The starting design was a 75-residue helical minibinder that lay against a mostly helical surface of the PHD finger protein ALFIN-LIKE from Pisum sativum.

Target sequence: MEDKLTQPNNATISQKPTTAIKELQIIMKLTTNFFVPVFGDFKGRRAGLIKTLTTDVEDFYNQCDPDKEDLCLYGFPSEQWEVNLPAEEVPPELPEPVLGINFARDSMPEKDWLSLVVVHSDSWLLAIAYYFGARFGFDNLTGDAFSV

Starting binder sequence: MKNLSKEQKKLYILLEEIKEEFEKKAKTKKMKKFLKDVVERMRSVLKSKLSPEMQLFALALEYYELKEFFKEENQ

Backbone model:
């Protein structure tokens, strides 16, 4: 199916149909005031979480004690990470990471466990970023882009 | 009946257009490796169970990161 967001060539004489990347660029321009800060927050949190896989992996591994209560891995815009109990609020103000990453640590090879942590952390990062983006209208604009 | 929804088809077209744009701009091995890594993350996003809206948002984040990286590498 051809998806044309543009009017039928009302602005140009020989313009090709709008490509998918042009549609994305339009959405990003319409959301610039909040998308740049959202990206900055996302990038900082991801940089913090990457340390658990690189420079800080031994410390991270040791903090994820399987004999403790269910622990979560958090990343912060300051490029730092933390292993801690989940938020006390129900429902929490921000999306929460997967509960109990520590429970599986010793039930599989370290490499496999870290891969699970990556998958969960990536999903959490997107949930946080999307949460902020949605509050500023990004989801409404993207919903229109997928409309038939 | 196909496996891909209308939204999924649009998202794969978007991914390929992003890839094509930055392939033209990737002049160093560092840029080419960075682009390869980003493209693989985007493919993983599109194979995930995330909603189409979240998948689009994730691709927007990756697109913005590519723009920033290539901007820095050129200056």
């Amino acid at each position: 199916m051809e998806d044309k967001l543009t009017q039928p060539n009302n602005a140009t004489i020989s313009q090709k149909p709008t490509t998918a990347i042009k549609e994305l660029q339009i959405i990003m321009k319409l959301t610039t005031n909040f998308f740049v800060p959202v990206f900055g927050d996302f990038k900082g949190r991801r940089a913090g979480l990457i340390k658990t896989l690189t420079t800080d992996v031994e410390d991270f591994y040791n903090q994820c004690d399987p004999d403790k209560e269910d622990l979560c891995l958090y990343g912060f815009p300051s490029e730092q990470w933390e292993v801690n109990l989940p938020a006390e609020e129900v429902p929490p103000e921000l999306p929460e990471p997967v509960l109990g990453i520590n429970f599986a640590r010793d039930s599989m090879p370290e490499k496999d466990w870290l891969s699970l942590v990556v998958v969960h952390s990536d999903s959490w990062l997107l949930a946080i970023a999307y949460y902020f983006g949605a509050r500023f209208g990004f989801d409404n604009l993207t919903g229109d882009a997928f409309s038939v | 009946m196909k496996n891909l929804s209308k939204e999924q088809k649009k998202l794969y077209i978007l991914l390929e257009e992003i890839k094509e744009e930055f392939e033209k701009k990737a002049k160093t091995k560092k840029m080419k490796k960075f682009l390869k890594d980003v493209v693989e993350r985007m493919r993983s996003v599109l194979k995930s169970k995330l909603s189409p809206e979240m998948q689009l948002f994730a691709l927007a984040l990756e697109y913005y990161e590519l723009k920033e990286f290539f901007k820095e590498e050129n200056q």

All structures and outcomes described here were predicted by computation, not measured in experiments.

Binder helix 3 supplied most of the interface. Its F57 and L61 sat among the target's aromatic residues, including F35, F39, Y130 and F138, while its Y63 and Y64 both met target M28. On binder helix 1, L14 and E17 lay against target A20 and I21, and E7, K10 and L11 gathered at target F146. Each candidate was made from, and compared with, the best binder so far, called the incumbent.

Changing L to Y at position 61 decreased predicted affinity. The leucine had rested against target F35, F39 and F42, and the tyrosine candidate could not be placed reliably. A larger ring with a polar hydroxyl may have been hard to accommodate among these phenylalanines.

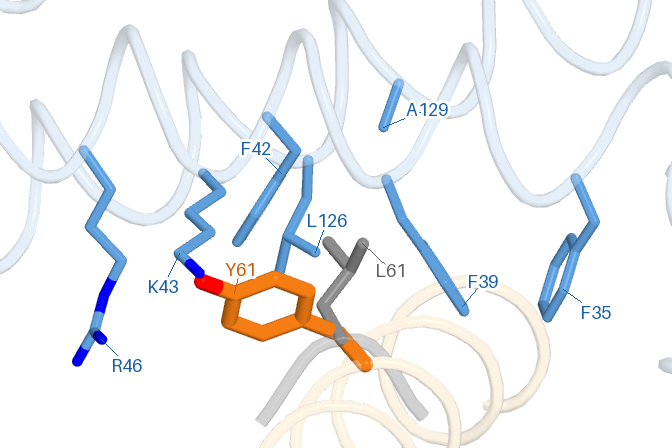
L to Y at position 61, with the old side chain gray, the new one orange, and target residues including F35, F39 and F42 blue. These views use one predicted model apiece and draw its polar contacts as dashes; the discussion ignores those that don't recur across predictions.

A candidate combining L to R at position 14 with R to I at position 41 was disfavored by the calculation. Its binding geometry was uncertain. Removing binder R41 should have eased repulsion from target R46, but a charge in place of the leucine that covered target A20, I21 and L24 plausibly cost more.

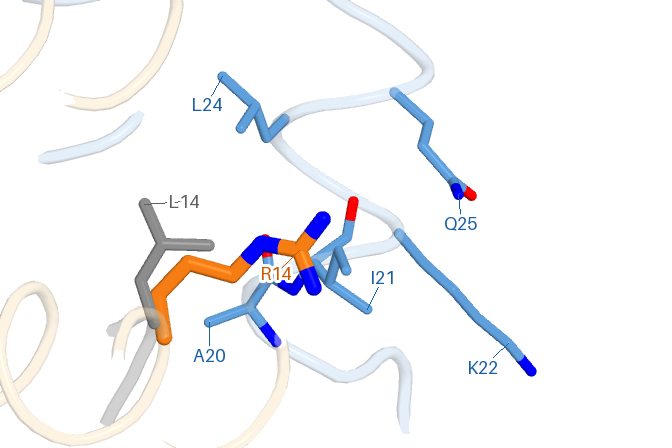
L to R at position 14, overlaid on the incumbent's pose near target A20, I21 and L24.

With L to I at position 61 and Y to K at position 63, predicted affinity fell. Binder Y63 had contacted target I21, L24 and M28 and hydrogen-bonded to Q25. Lysine lacks that broad ring, and isoleucine branches closer to the backbone than leucine. Either might have spoiled the fit, but no dependable structure emerged to show how.

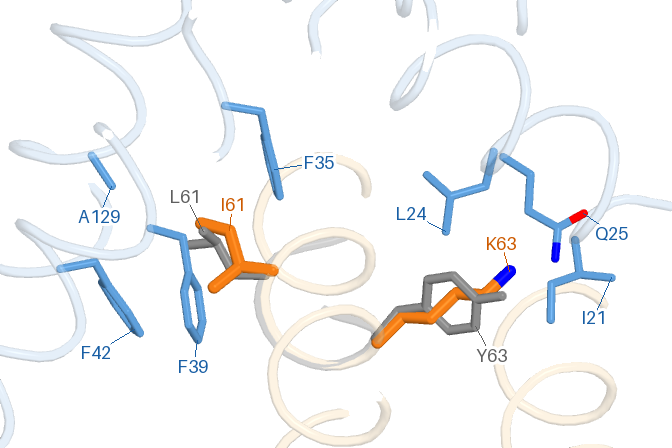
L to I at position 61 and Y to K at position 63, overlaid on the incumbent's pose near target Q25, F35 and F39.

The calculation disfavored F to I at position 57. The phenylalanine had nestled among target F35, A129, Y130 and F138, whereas the candidate had no well-defined placement. Since isoleucine is also hydrophobic, the site probably depended on the ring's reach and flat shape.

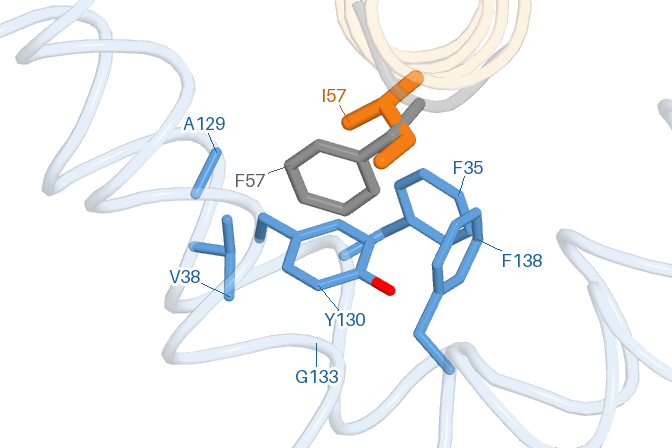
F to I at position 57 among target F35, A129, Y130 and F138.

Predicted affinity decreased for L to A at position 14 together with L to A at position 61. The new contacts were unresolved, but alanine would be expected to leave gaps where the leucines had covered the target's I21 and F39 patches. The starting design remained the incumbent.

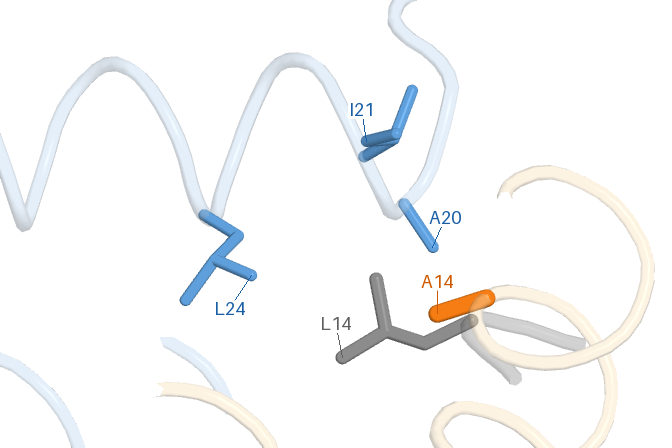
L to A at position 14, overlaid on the incumbent's pose beside target A20, I21 and L24.

Changing E to K at position 53 increased predicted affinity, and the change was carried forward. The glutamate had leaned on target Y130, while the lysine only grazed Y130, D139, T142 and G143. A positive charge may have suited the neighborhood of acidic D139 better. Elsewhere, binder K10 gained a salt bridge to target E23, and binder E17 lost its packing against target A20.

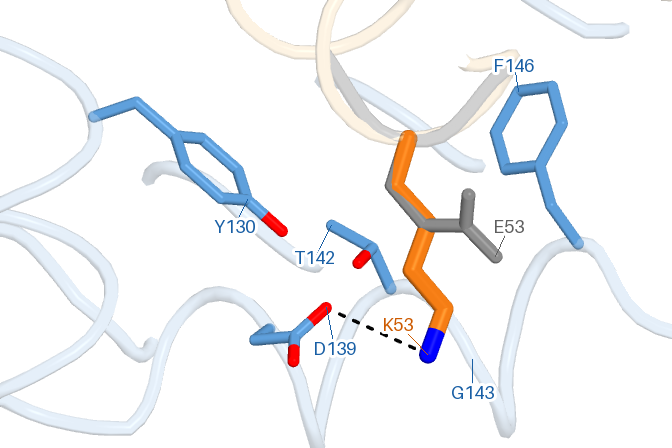
E to K at position 53 near target Y130, D139 and T142.

The pairing of L to Y at position 14 with F to S at position 57 was strongly disfavored. No trustworthy arrangement was obtained. Small, polar serine probably left the space between target F35 and Y130 unfilled, although the tyrosine could also have crowded target I21.

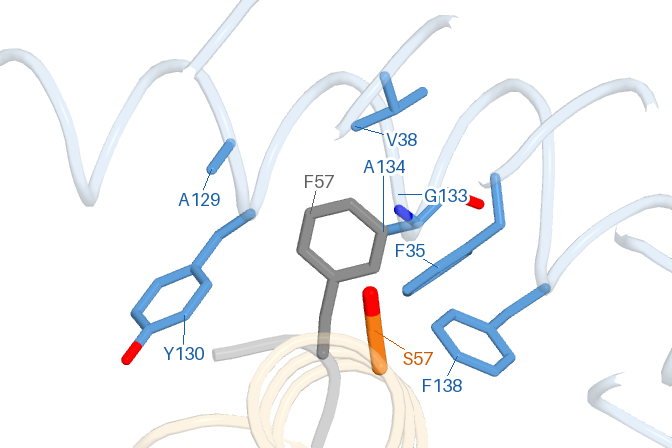
F to S at position 57 among target F35, Y130 and F138.

Together, E to R at position 17, L to E at position 50, A to Y at position 60 and Y to F at position 64 lowered predicted affinity. Binder E17 had hydrogen-bonded to the backbone of target A20 and I21, and arginine cannot replace it as an acceptor. Tyrosine might also have been too bulky where binder A60 met target F35. With the complex poorly defined, the cause stayed open.

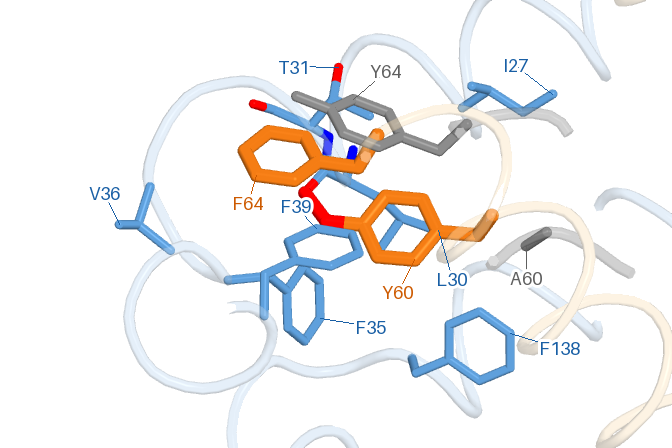
A to Y at position 60 and Y to F at position 64 near target I27, F35 and F39.

When L to Y at position 14 was combined with F to A at position 57, predicted affinity dropped sharply. The candidate had no reliable placement. Its resemblance to the serine version suggested that serine's polarity was not the main problem, since both lacked the ring facing target F35 and Y130. Both also shared the tyrosine, whose contribution remained unknown.

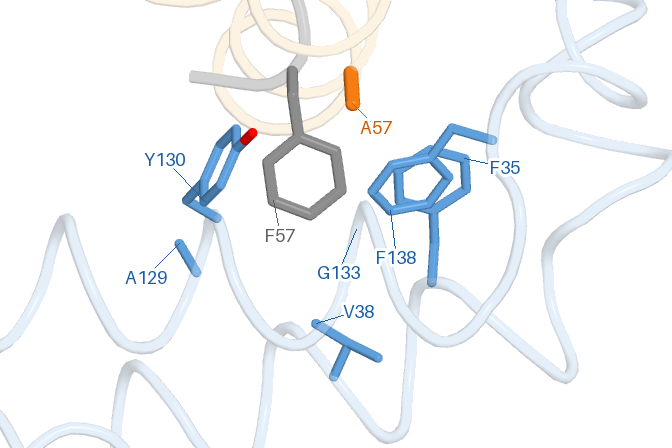
F to A at position 57 among target F35, Y130 and F138.

A candidate carrying L to K at position 14, F to Y at position 57, Y to S at position 64 and E to F at position 68 was heavily disfavored. Binder E68 had made no lasting contact, but the other residues had all met hydrophobic target surfaces. Added polarity and lost packing were plausible causes, though the new interface could not be modelled with confidence.

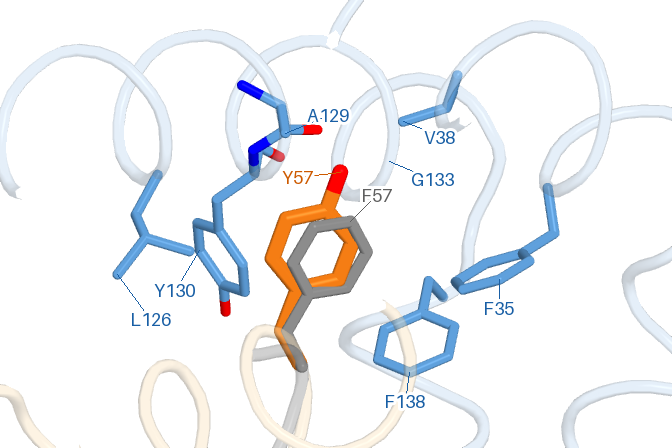
F to Y at position 57, overlaid on the incumbent's pose near target F35, A129 and Y130.

E to K at position 17 with M to L at position 54 produced a large decrease in predicted affinity. Binder M54 had touched target L126 and Y130, and the candidate's own contacts were uncertain. As with arginine earlier, lysine at position 17 probably suited target A20 and I21 poorly, because exposed backbone amides at the start of a helix tend to prefer an acidic partner.

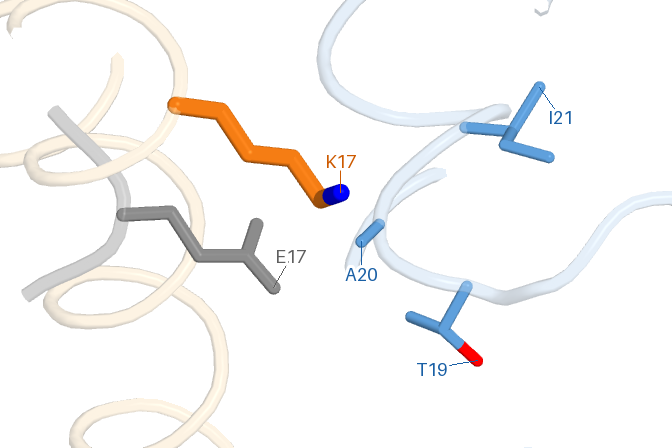
E to K at position 17 beside target T19, A20 and I21.

M to Q at position 54 with Y to Q at position 64 produced a large increase in predicted affinity, and both changes joined K53 in the incumbent. Binder Q54 kept contact with target Y130 but left L126, and binder Q64 kept target M28, F35 and F39 but left V36. New packing appeared between binder E17 and target A20, binder F57 and target V38, and binder A60 and target M28. The glutamines may have let the binder settle more closely, although neither was tested alone.

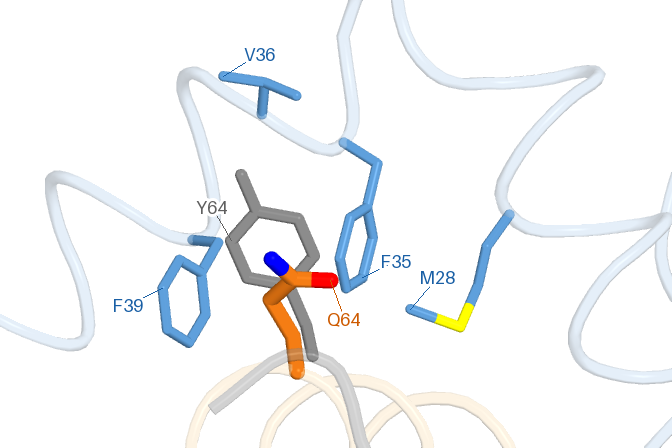
Y to Q at position 64 near target M28, F35, V36 and F39.

The calculation strongly disfavored the combination of E to M at position 17, K to L at position 24, L to W at position 61 and Y to W at position 63. No credible complex resulted. Binder K24 had lacked a consistent target partner, so likelier causes were the loss of the glutamate's hydrogen bonds and crowding by the tryptophans near target F39 and M28.

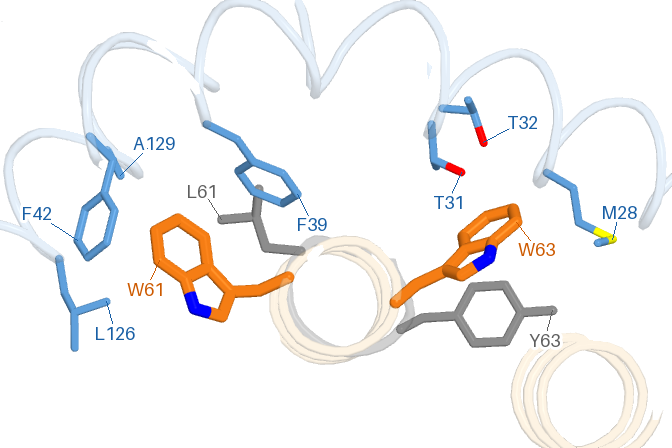
L to W at position 61 and Y to W at position 63 near target M28, F39 and F42.

After K to Y at position 6 and Q to I at position 64, predicted affinity fell steeply. Binder residue 6 moved from target V148 to A145, while the isoleucine touched the same residues as the glutamine. Binder K10 shifted its backbone hydrogen bond from target F146 to A145. Binder A60 lost target M28, and binder E7 came close to the similarly charged target D144. These shifts may have contributed, but did not clearly explain so large a decrease.

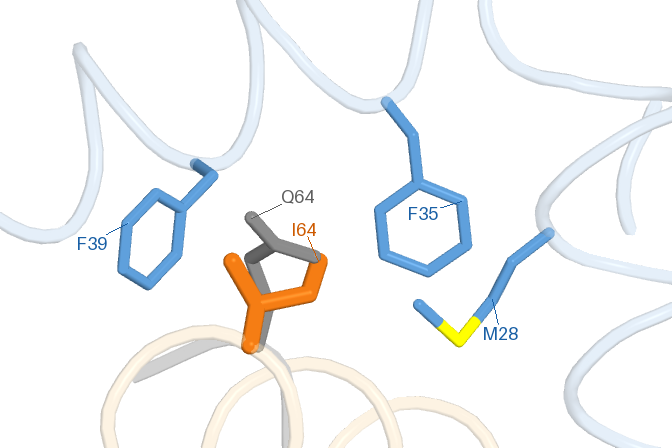
Q to I at position 64 beside target M28, F35 and F39.

A candidate with T to S at position 28, L to F at position 50, L to Y at position 56 and E to D at position 62 was favored by the calculation and became the incumbent. Binder Y56 retained the leucine's contacts with target T142 and F146 and also reached L24, I27, F138 and A145. Binder F50 lay against target S123 and L126, where leucine had only brushed L126. Binder S28, like the threonine, made no persistent contact, and binder D62 lacked the glutamate's salt bridge to target R46. The broader aromatic packing presumably outweighed that loss, though no change was isolated.

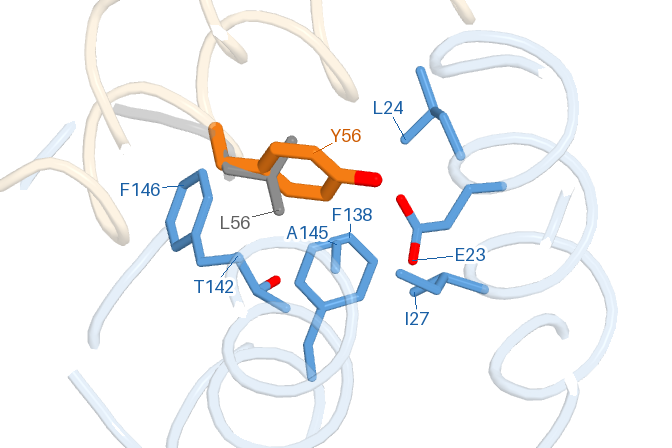
L to Y at position 56 among target L24, I27, F138 and F146.

Predicted affinity decreased with P to Y at position 52 and F to M at position 57. The tyrosine met target F146 as the proline had, but the methionine kept only target F138, losing F35, V38, A129, Y130 and G133. Binder K10 and L11 also lost their packing against target F146. A flexible chain apparently replaced the phenyl ring poorly, and the tyrosine may have disturbed helix 1.

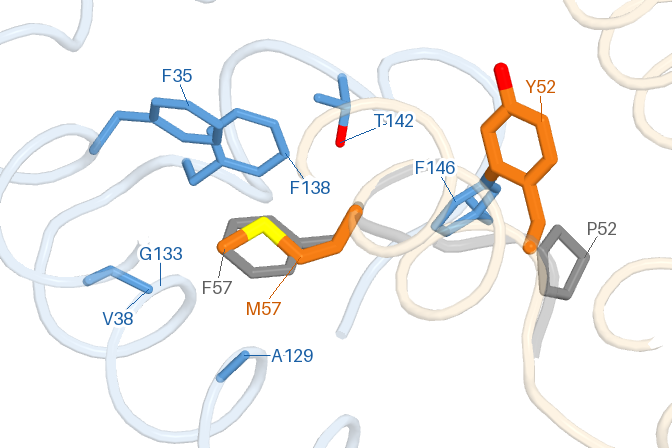
P to Y at position 52 and F to M at position 57 near target F35, F138 and F146.

The best design overall carried S28, F50, K53, Q54, Y56, D62 and Q64. It was strongly favored over the start, and its interface was predicted with confidence.

Final binder sequence: MKNLSKEQKKLYILLEEIKEEFEKKAKSKKMKKFLKDVVERMRSVLKSKFSPKQQYFALALDYQELKEFFKEENQ

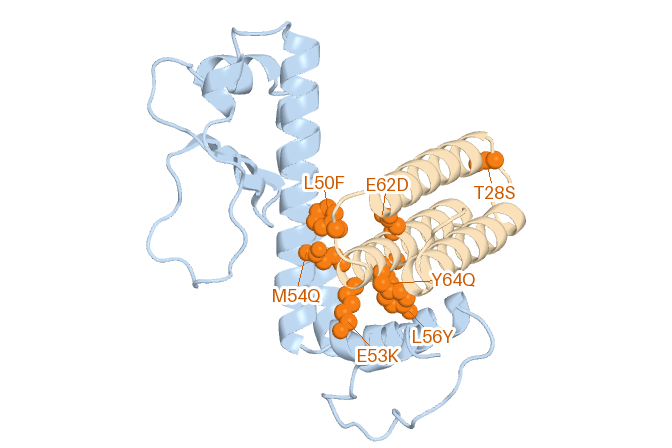
The final complex, with the target pale blue, the binder pale orange and side chains that differ from the start as orange spheres.

For this target, the predictions favored a binder with a closely fitted hydrophobic center: phenylalanine at position 57 and leucine at 61, each supported by a single-change comparison. Evidence from combined changes pointed to leucine at 14, tyrosine at 63, a small residue at 60, and glutamate at 17 to accept hydrogen bonds from the target backbone. Around this center, the favored designs had aromatic residues at 50 and 56, glutamines at 54 and 64, and lysine at 53 near target D139. The predictions argued against replacing the phenyl ring at 57 or enlarging 61 and, less directly, against positive charge at 14, 17 or 63.